Substitutions in a nanobody modelled against an archaeal thioredoxin

The target is thioredoxin from a Thermoproteota archaeon.

Target sequence: MVGELEDEELERILEKKYKEILKEFEKAKLKYGKPIVLNSNNFDEYIHKAKFAIIDFWAEWCMPCKIIAPIIEELAREYPDVLFGKVNVDENPDLAERFYVSAIPTLIIFKNGEYRDRIVGVIPKIKLQKLINSYRRI

Starting binder, a nanobody numbered sequentially along its chain: QVQLQESGGGLVQPGGSLRLSCAASGSDFSRYAFGWYRQPPGKQREWVATITSRGSTNYADSVKGRFAISRDNAKNTVYLQMNDLKPEDTAVYYCNADRGPYQSWGQGTQVTVSS

Predicted complex (target, then binder):
Amino acid sequence: MVGELEDEELERILEKKYKEILKEFEKAKLKYGKPIVLNSNNFDEYIHKAKFAIIDFWAEWCMPCKIIAPIIEELAREYPDVLFGKVNVDENPDLAERFYVSAIPTLIIFKNGEYRDRIVGVIPKIKLQKLINSYRRI
Amino acid sequence: QVQLQESGGGLVQPGGSLRLSCAASGSDFSRYAFGWYRQPPGKQREWVATITSRGSTNYADSVKGRFAISRDNAKNTVYLQMNDLKPEDTAVYYCNADRGPYQSWGQGTQVTVSS
Repeated sequence: MVGELEDEELERILEKKYKEILKEFEKAKLKYGKPIVLNSNNFDEYIHKAKFAIIDFWAEWCMPCKIIAPIIEELAREYPDVLFGKVNVDENPDLAERFYVSAIPTLIIFKNGEYRDRIVGVIPKIKLQKLINSYRRI
Repeated sequence: QVQLQESGGGLVQPGGSLRLSCAASGSDFSRYAFGWYRQPPGKQREWVATITSRGSTNYADSVKGRFAISRDNAKNTVYLQMNDLKPEDTAVYYCNADRGPYQSWGQGTQVTVSS
């Protein structure tokens, strides 16, 4: 009798734990792993869902932006829990204006949906990694 | 710099509707993105909706299909139409004016959804 009740309670605990594991597995499938194209219609939704985000403001005519692009792709793979967003300033002039983006490339850093910092111009991968690690620790 | 004043909060029954208003004063209303945030009792302030300077809208999942943000540039006013209200919508609602690193906040308006 007592053992049967403890076995039933253990089964409930295991079922709850199993559901939690499945839910976290489904969340892991939704992790980024690559740069995400952002625009005026999805920017705020993505920013407010992400714990940490780096947003690359760029344009097709911007040659230094092409130096940053592969760095962002590598970091997106290395930090799949970090939102690496790309905003084309010619297609999204309102976002560029909102964030005072007057030179490109510009990387803007968000934490918990809040503006934290910006980097104007090209930055080496290792320096950007150090910055990411610093903001994630805080 | 813009100054913000919310209004339109109150007590409403579940399933009811309210329309919040945010009056903005100062320069350059049309250049700002505006947002609504809310702070439920004992919880952190959370994002609800944003409307960009060009009129694009974004919503938190919890309010999609029930809430609608809008702006009237002629009246320098932002609105939040809240339909099908639920007890979990109870919060102080704040208006926010957003120019990236430069943000302004209203003082908030209380919305209470209770029988």

All structures and binding effects described here are computed predictions, not measurements.

1. The first round makes the substitution F34V in the binder's CDR1, and the variant ranks about level with the starting sequence. Neither the aromatic ring nor the smaller valine keeps a steady contact with the target, which probably explains the indifference. The starting sequence remains the parent sequence, the best so far and the basis for the next round.

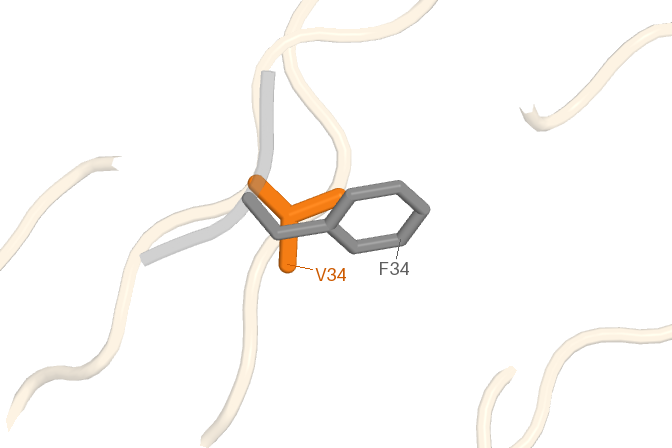
F34V, with the old side chain gray and the new one orange; target residues, blue in the close-ups, are too distant to appear here. Dashes in these pictures mark polar contacts in a single prediction; the text goes by what most predictions agree on, which may be fewer bonds.

2. S56T in CDR2, together with D98T in CDR3, is expected to hurt. The binder's S56 rests against target S40 and hydrogen-bonds to target N41, whereas threonine only grazes target S40 and D94. Binder position 98 gives up its salt bridge to target R98, and binder N58 loses its contacts with target N42, D44 and E45. This round cannot divide the cost between the substitutions, and neither is kept.

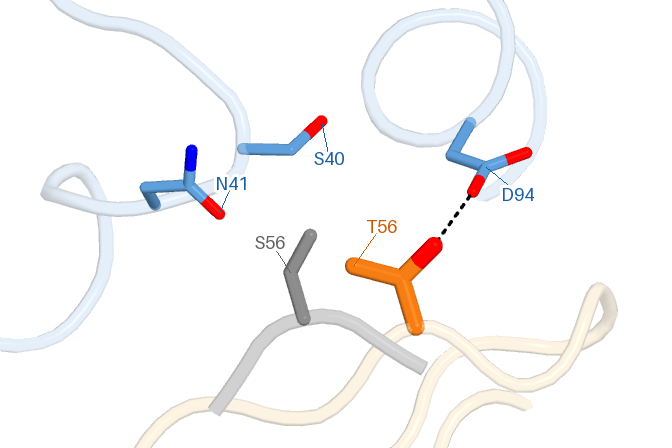
S56T beside target S40, N41 and D94.

3. P101S in CDR3 leaves the ranking essentially unchanged. Proline lies against the target's Y100 and Y115, while serine reaches only Y115, and the neighbouring binder Y102 also loses touch with target Y100. These ring contacts seem dispensable here, but nothing is gained, so proline stays.

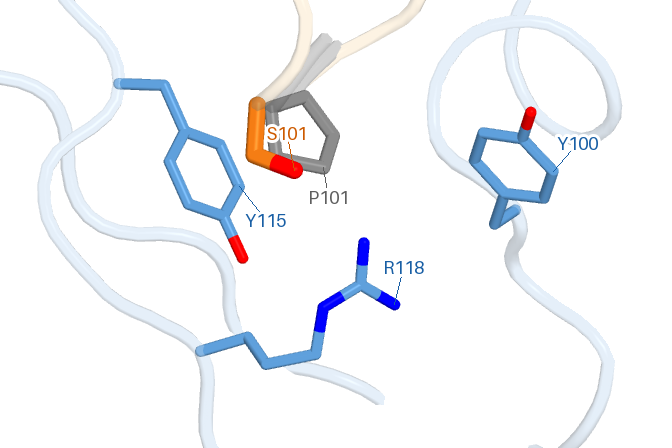
P101S with target Y100, Y115 and R118.

4. With R31T in CDR1 and R99L in CDR3, the binder ranks far lower and can no longer be placed reliably on the target. In the parent sequence, R31 only brushes target E97, while R99 lies against target Y100 and hydrogen-bonds to it. Leucine cannot make that side-chain bond, which makes it the likelier cause, though the two are not separated. Both arginines are retained.

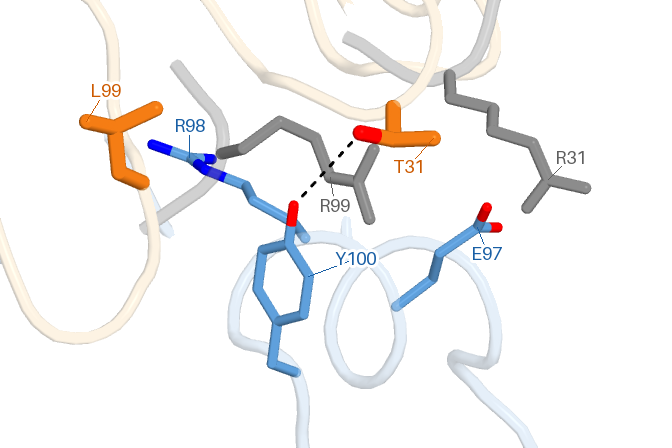
R99L and R31T with target E97, R98 and Y100.

5. F34V returns alongside T52S in CDR2, and the pair ranks higher. Binder position 34 still has no steady target contact, and serine at 52 keeps the hydrogen bond that threonine makes to target D94. Since F34V alone is neutral, the gain probably comes from T52S or from the combination. The contacts do not explain it, though shedding a methyl group may ease the fit. Both substitutions enter the parent sequence.

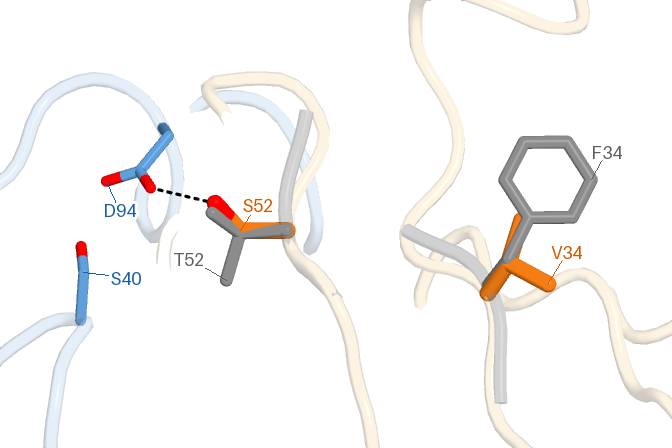
T52S and F34V, with target S40 and D94.

6. S56T, now on its own, is expected to hurt badly. Threonine sits against target S40 and N41 but lacks the binder serine's hydrogen bond to N41. Its extra methyl group may turn the hydroxyl away from this target loop, which could also account for the loss in round 2. Serine is kept.

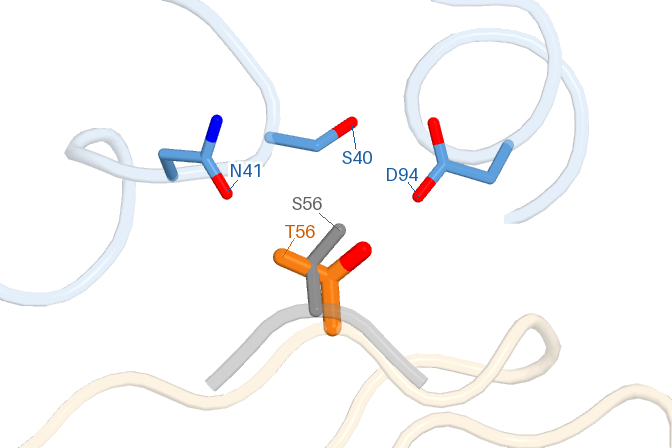
S56T next to target S40, N41 and D94.

7. T50V in CDR2 ranks far below the parent sequence. The binder's threonine lies against target D44, and with valine the model finds no dependable binding arrangement. The two side chains have nearly the same shape, so the hydroxyl appears to matter, plausibly as a better neighbour for a carboxylate than a methyl group. The substitution is dropped.

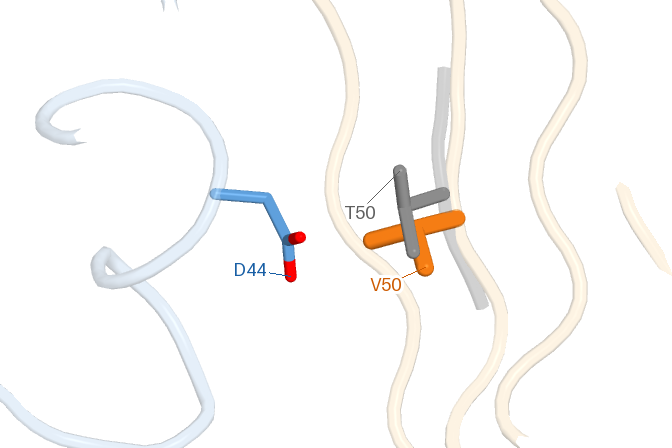
T50V beside target D44.

8. A much lower ranking follows S52R. The binder's serine hydrogen-bonds to target D94, whereas the arginine variant has no well-defined position on the target. Arginine complements aspartate in charge, but it is probably too long for a site that accommodates serine and threonine. S52 stays.

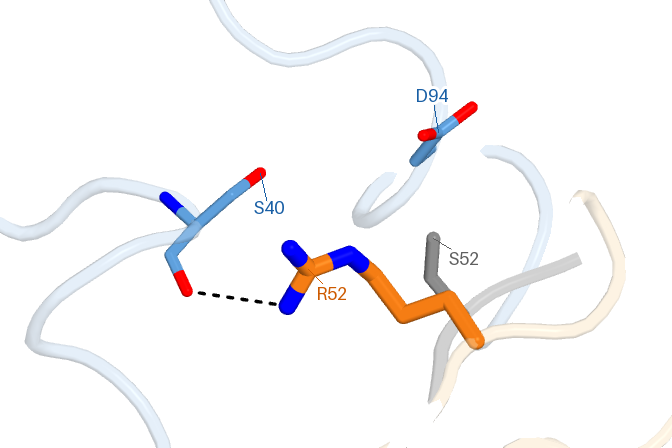
S52R with target S40 and D94.

9. D98T, this time alone, is expected to help. The binder trades a salt bridge with target R98 for simple contact with that residue, and it shifts on the target. Binder T50 now hydrogen-bonds to target D44. Framework R45 settles against target H48 and forms a backbone hydrogen bond with it, while binder Y37 loses a hydrogen bond to that histidine and W47 loses contact with it. The new seating apparently outweighs the lost charge pair, which further implicates S56T in round 2. D98T is carried forward.

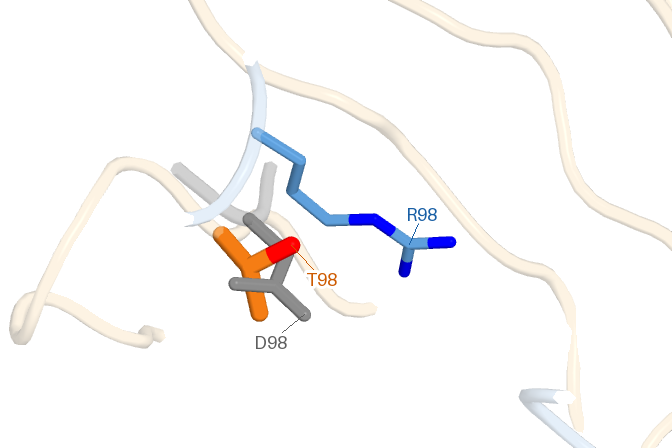
D98T beside target R98.

10. Combining S56N with R99V ranks far lower. In the current parent sequence, binder S56 hydrogen-bonds to target D94, and asparagine preserves that bond. Valine at binder position 99 still touches target Y100 but cannot hydrogen-bond to it as arginine does. The visible loss points to R99V, although a cost from the larger asparagine cannot be excluded. Neither is adopted.

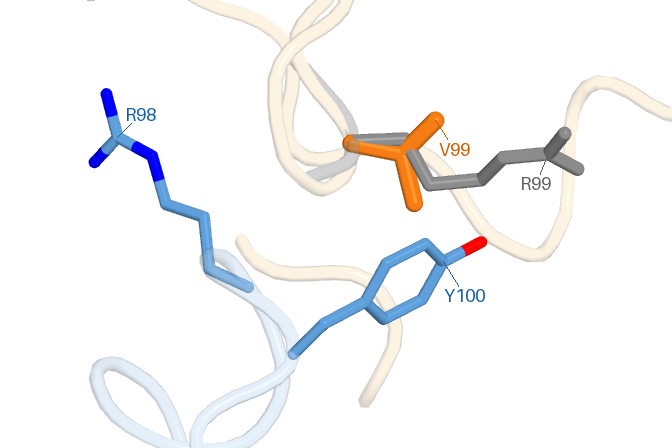
R99V with target R98 and Y100.

11. T50A and P101Q together are expected to hurt severely, and the modelled complex becomes uncertain. Alanine removes the binder hydroxyl that bonds to target D44, and glutamine replaces the proline lying against target Y100 and Y115. Round 7 and the tolerance of serine at 101 make T50A the stronger suspect, but glutamine is not tested alone. The parent sequence stands.

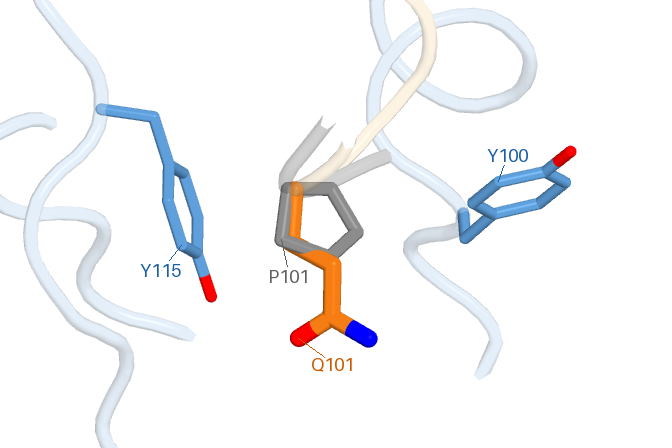
P101Q with target Y100 and Y115.

12. The pair R31K and R54G ranks far lower, again without a trustworthy placement. Binder R31 makes only glancing contact with target Y100, and lysine conserves its charge. By contrast, R54 in CDR2 forms salt bridges with target D94 and E97, which glycine cannot replace. Losing the positive charge at this acidic helix is the more plausible cause, though it is not isolated. Both are discarded.

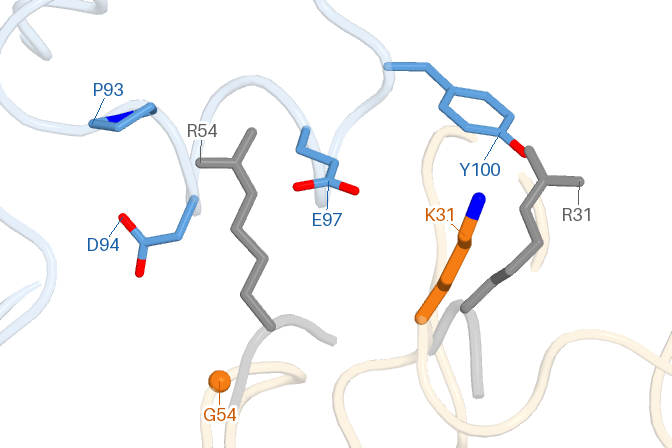
R54G and R31K with target P93, D94, E97 and Y100.

13. T98E is expected to do considerable harm. The binder's threonine rests against target R98, and glutamate might seem a natural partner for that arginine, yet no convincing complex emerges. As aspartate also ranks below threonine, the site appears to prefer a compact, neutral side chain, perhaps because the acidic target D44 is nearby. Threonine remains.

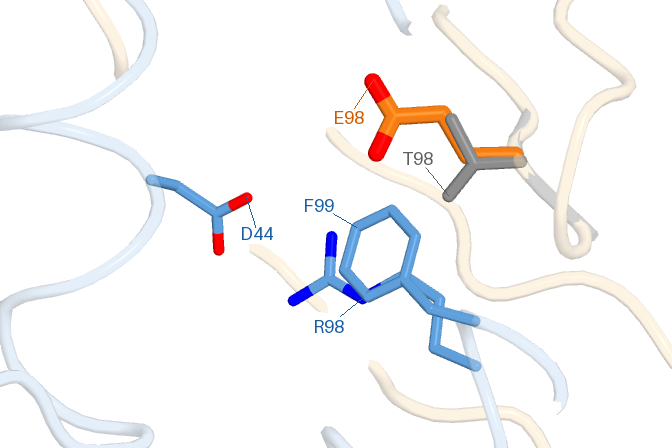
T98E laid onto the earlier design's pose, with target D44, R98 and F99.

14. With T50F, the variant falls far down the ranking and its position on the target is unresolved. Phenylalanine removes the binder's hydrogen bond to target D44 and adds considerable bulk. Valine, alanine and phenylalanine differ in size but all lack a hydroxyl, so lost polarity is the simplest shared explanation. T50 is retained.

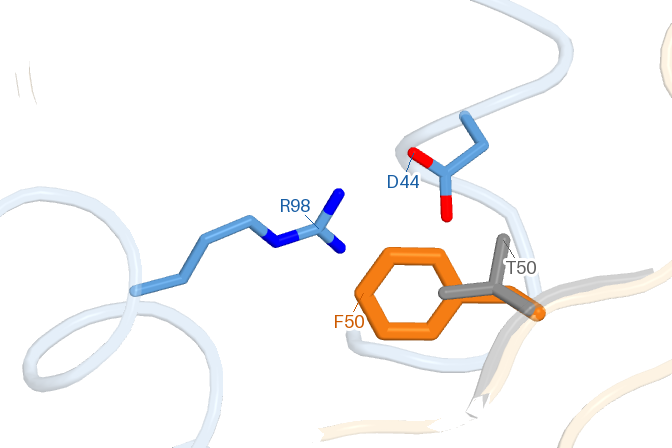
T50F laid onto the earlier design's pose, with target D44 and R98.

15. Q103S in CDR3 ranks higher. The binder's glutamine only skims target G113, E114 and Y115, whereas serine hydrogen-bonds to E114. Elsewhere, binder T50 gains close contact with target D44, and binder S53 loses a hydrogen bond to target E97. The shorter side chain probably presents its donor at a better distance from the carboxylate. Q103S joins the parent sequence.

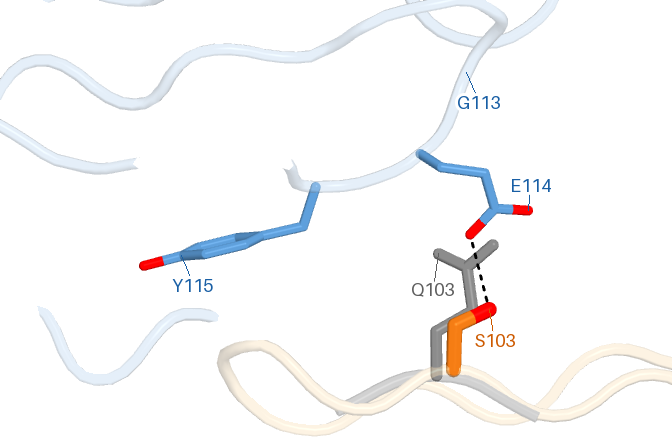
Q103S with target G113, E114 and Y115.

16. R99G is expected to hurt greatly. The binder loses both its hydrogen bond and its close contact with target Y100, and glycine only brushes target R98 and F99. Binder R45 leaves target H48 for a salt bridge with target E114, binder W47 regains H48, and binder S52 loses close contact with target D94. This substitution isolates position 99 and suggests that its arginine steadies the wider interface, consistent with rounds 4 and 10. It is not kept.

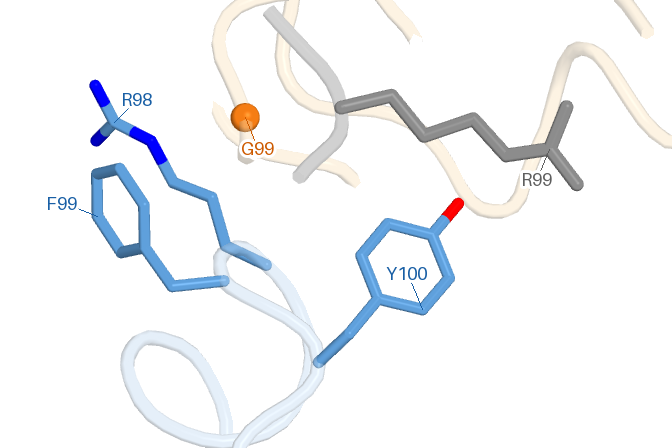
R99G with target R98, F99 and Y100.

The best design overall comes from round 15 and carries F34V, T52S, D98T and Q103S. It ranks far higher than the starting sequence, and its interface is predicted with confidence.

Final sequence: QVQLQESGGGLVQPGGSLRLSCAASGSDFSRYAVGWYRQPPGKQREWVATISSRGSTNYADSVKGRFAISRDNAKNTVYLQMNDLKPEDTAVYYCNATRGPYSSWGQGTQVTVSS

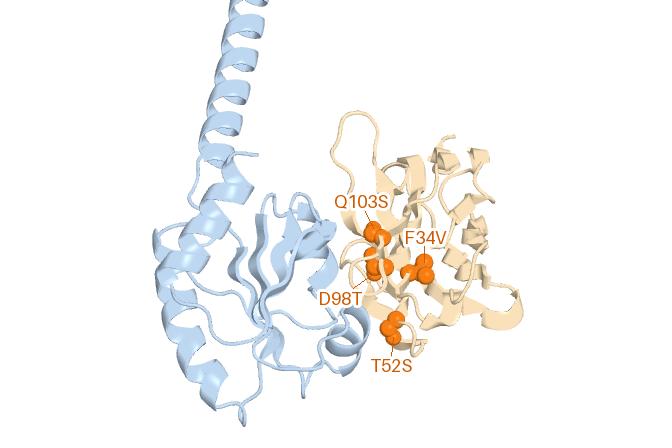
The final complex, with the target pale blue, the binder pale orange and the side chains that differ from the start as orange spheres.

Against this target, the predictions favor small hydroxyl-bearing side chains on the binder: threonine at 50 facing target D44, serine at 52 beside target D94, threonine at 98 hydrogen-bonding to target R98, and serine at 103 bonding to target E114. They also favor keeping serine at 56, although it is not among the final design's main contacts. Arginine is preferred at binder position 99, against target Y100, and probably at 54, which pairs with target E97.

Other modelled contacts support the interface but are not tested by substitution. The binder's framework residues Y37, R45 and W105 surround target H48, and W47 lies against target D44 and E45. Binder N58 holds the target loop at S40 and N41, and the backbone of binder G100 bonds to that of target R98. Binder position 34 accepts valine, and 101 tolerates serine.

The predictions disfavor nonpolar residues at binder position 50, a long side chain at 52, threonine at 56, an acid at 98 and the loss of arginine at 99. Opposite charge alone is a poor guide here, since target D94 and R98 both appear better served by short, neutral, polar partners at binder positions 52 and 98.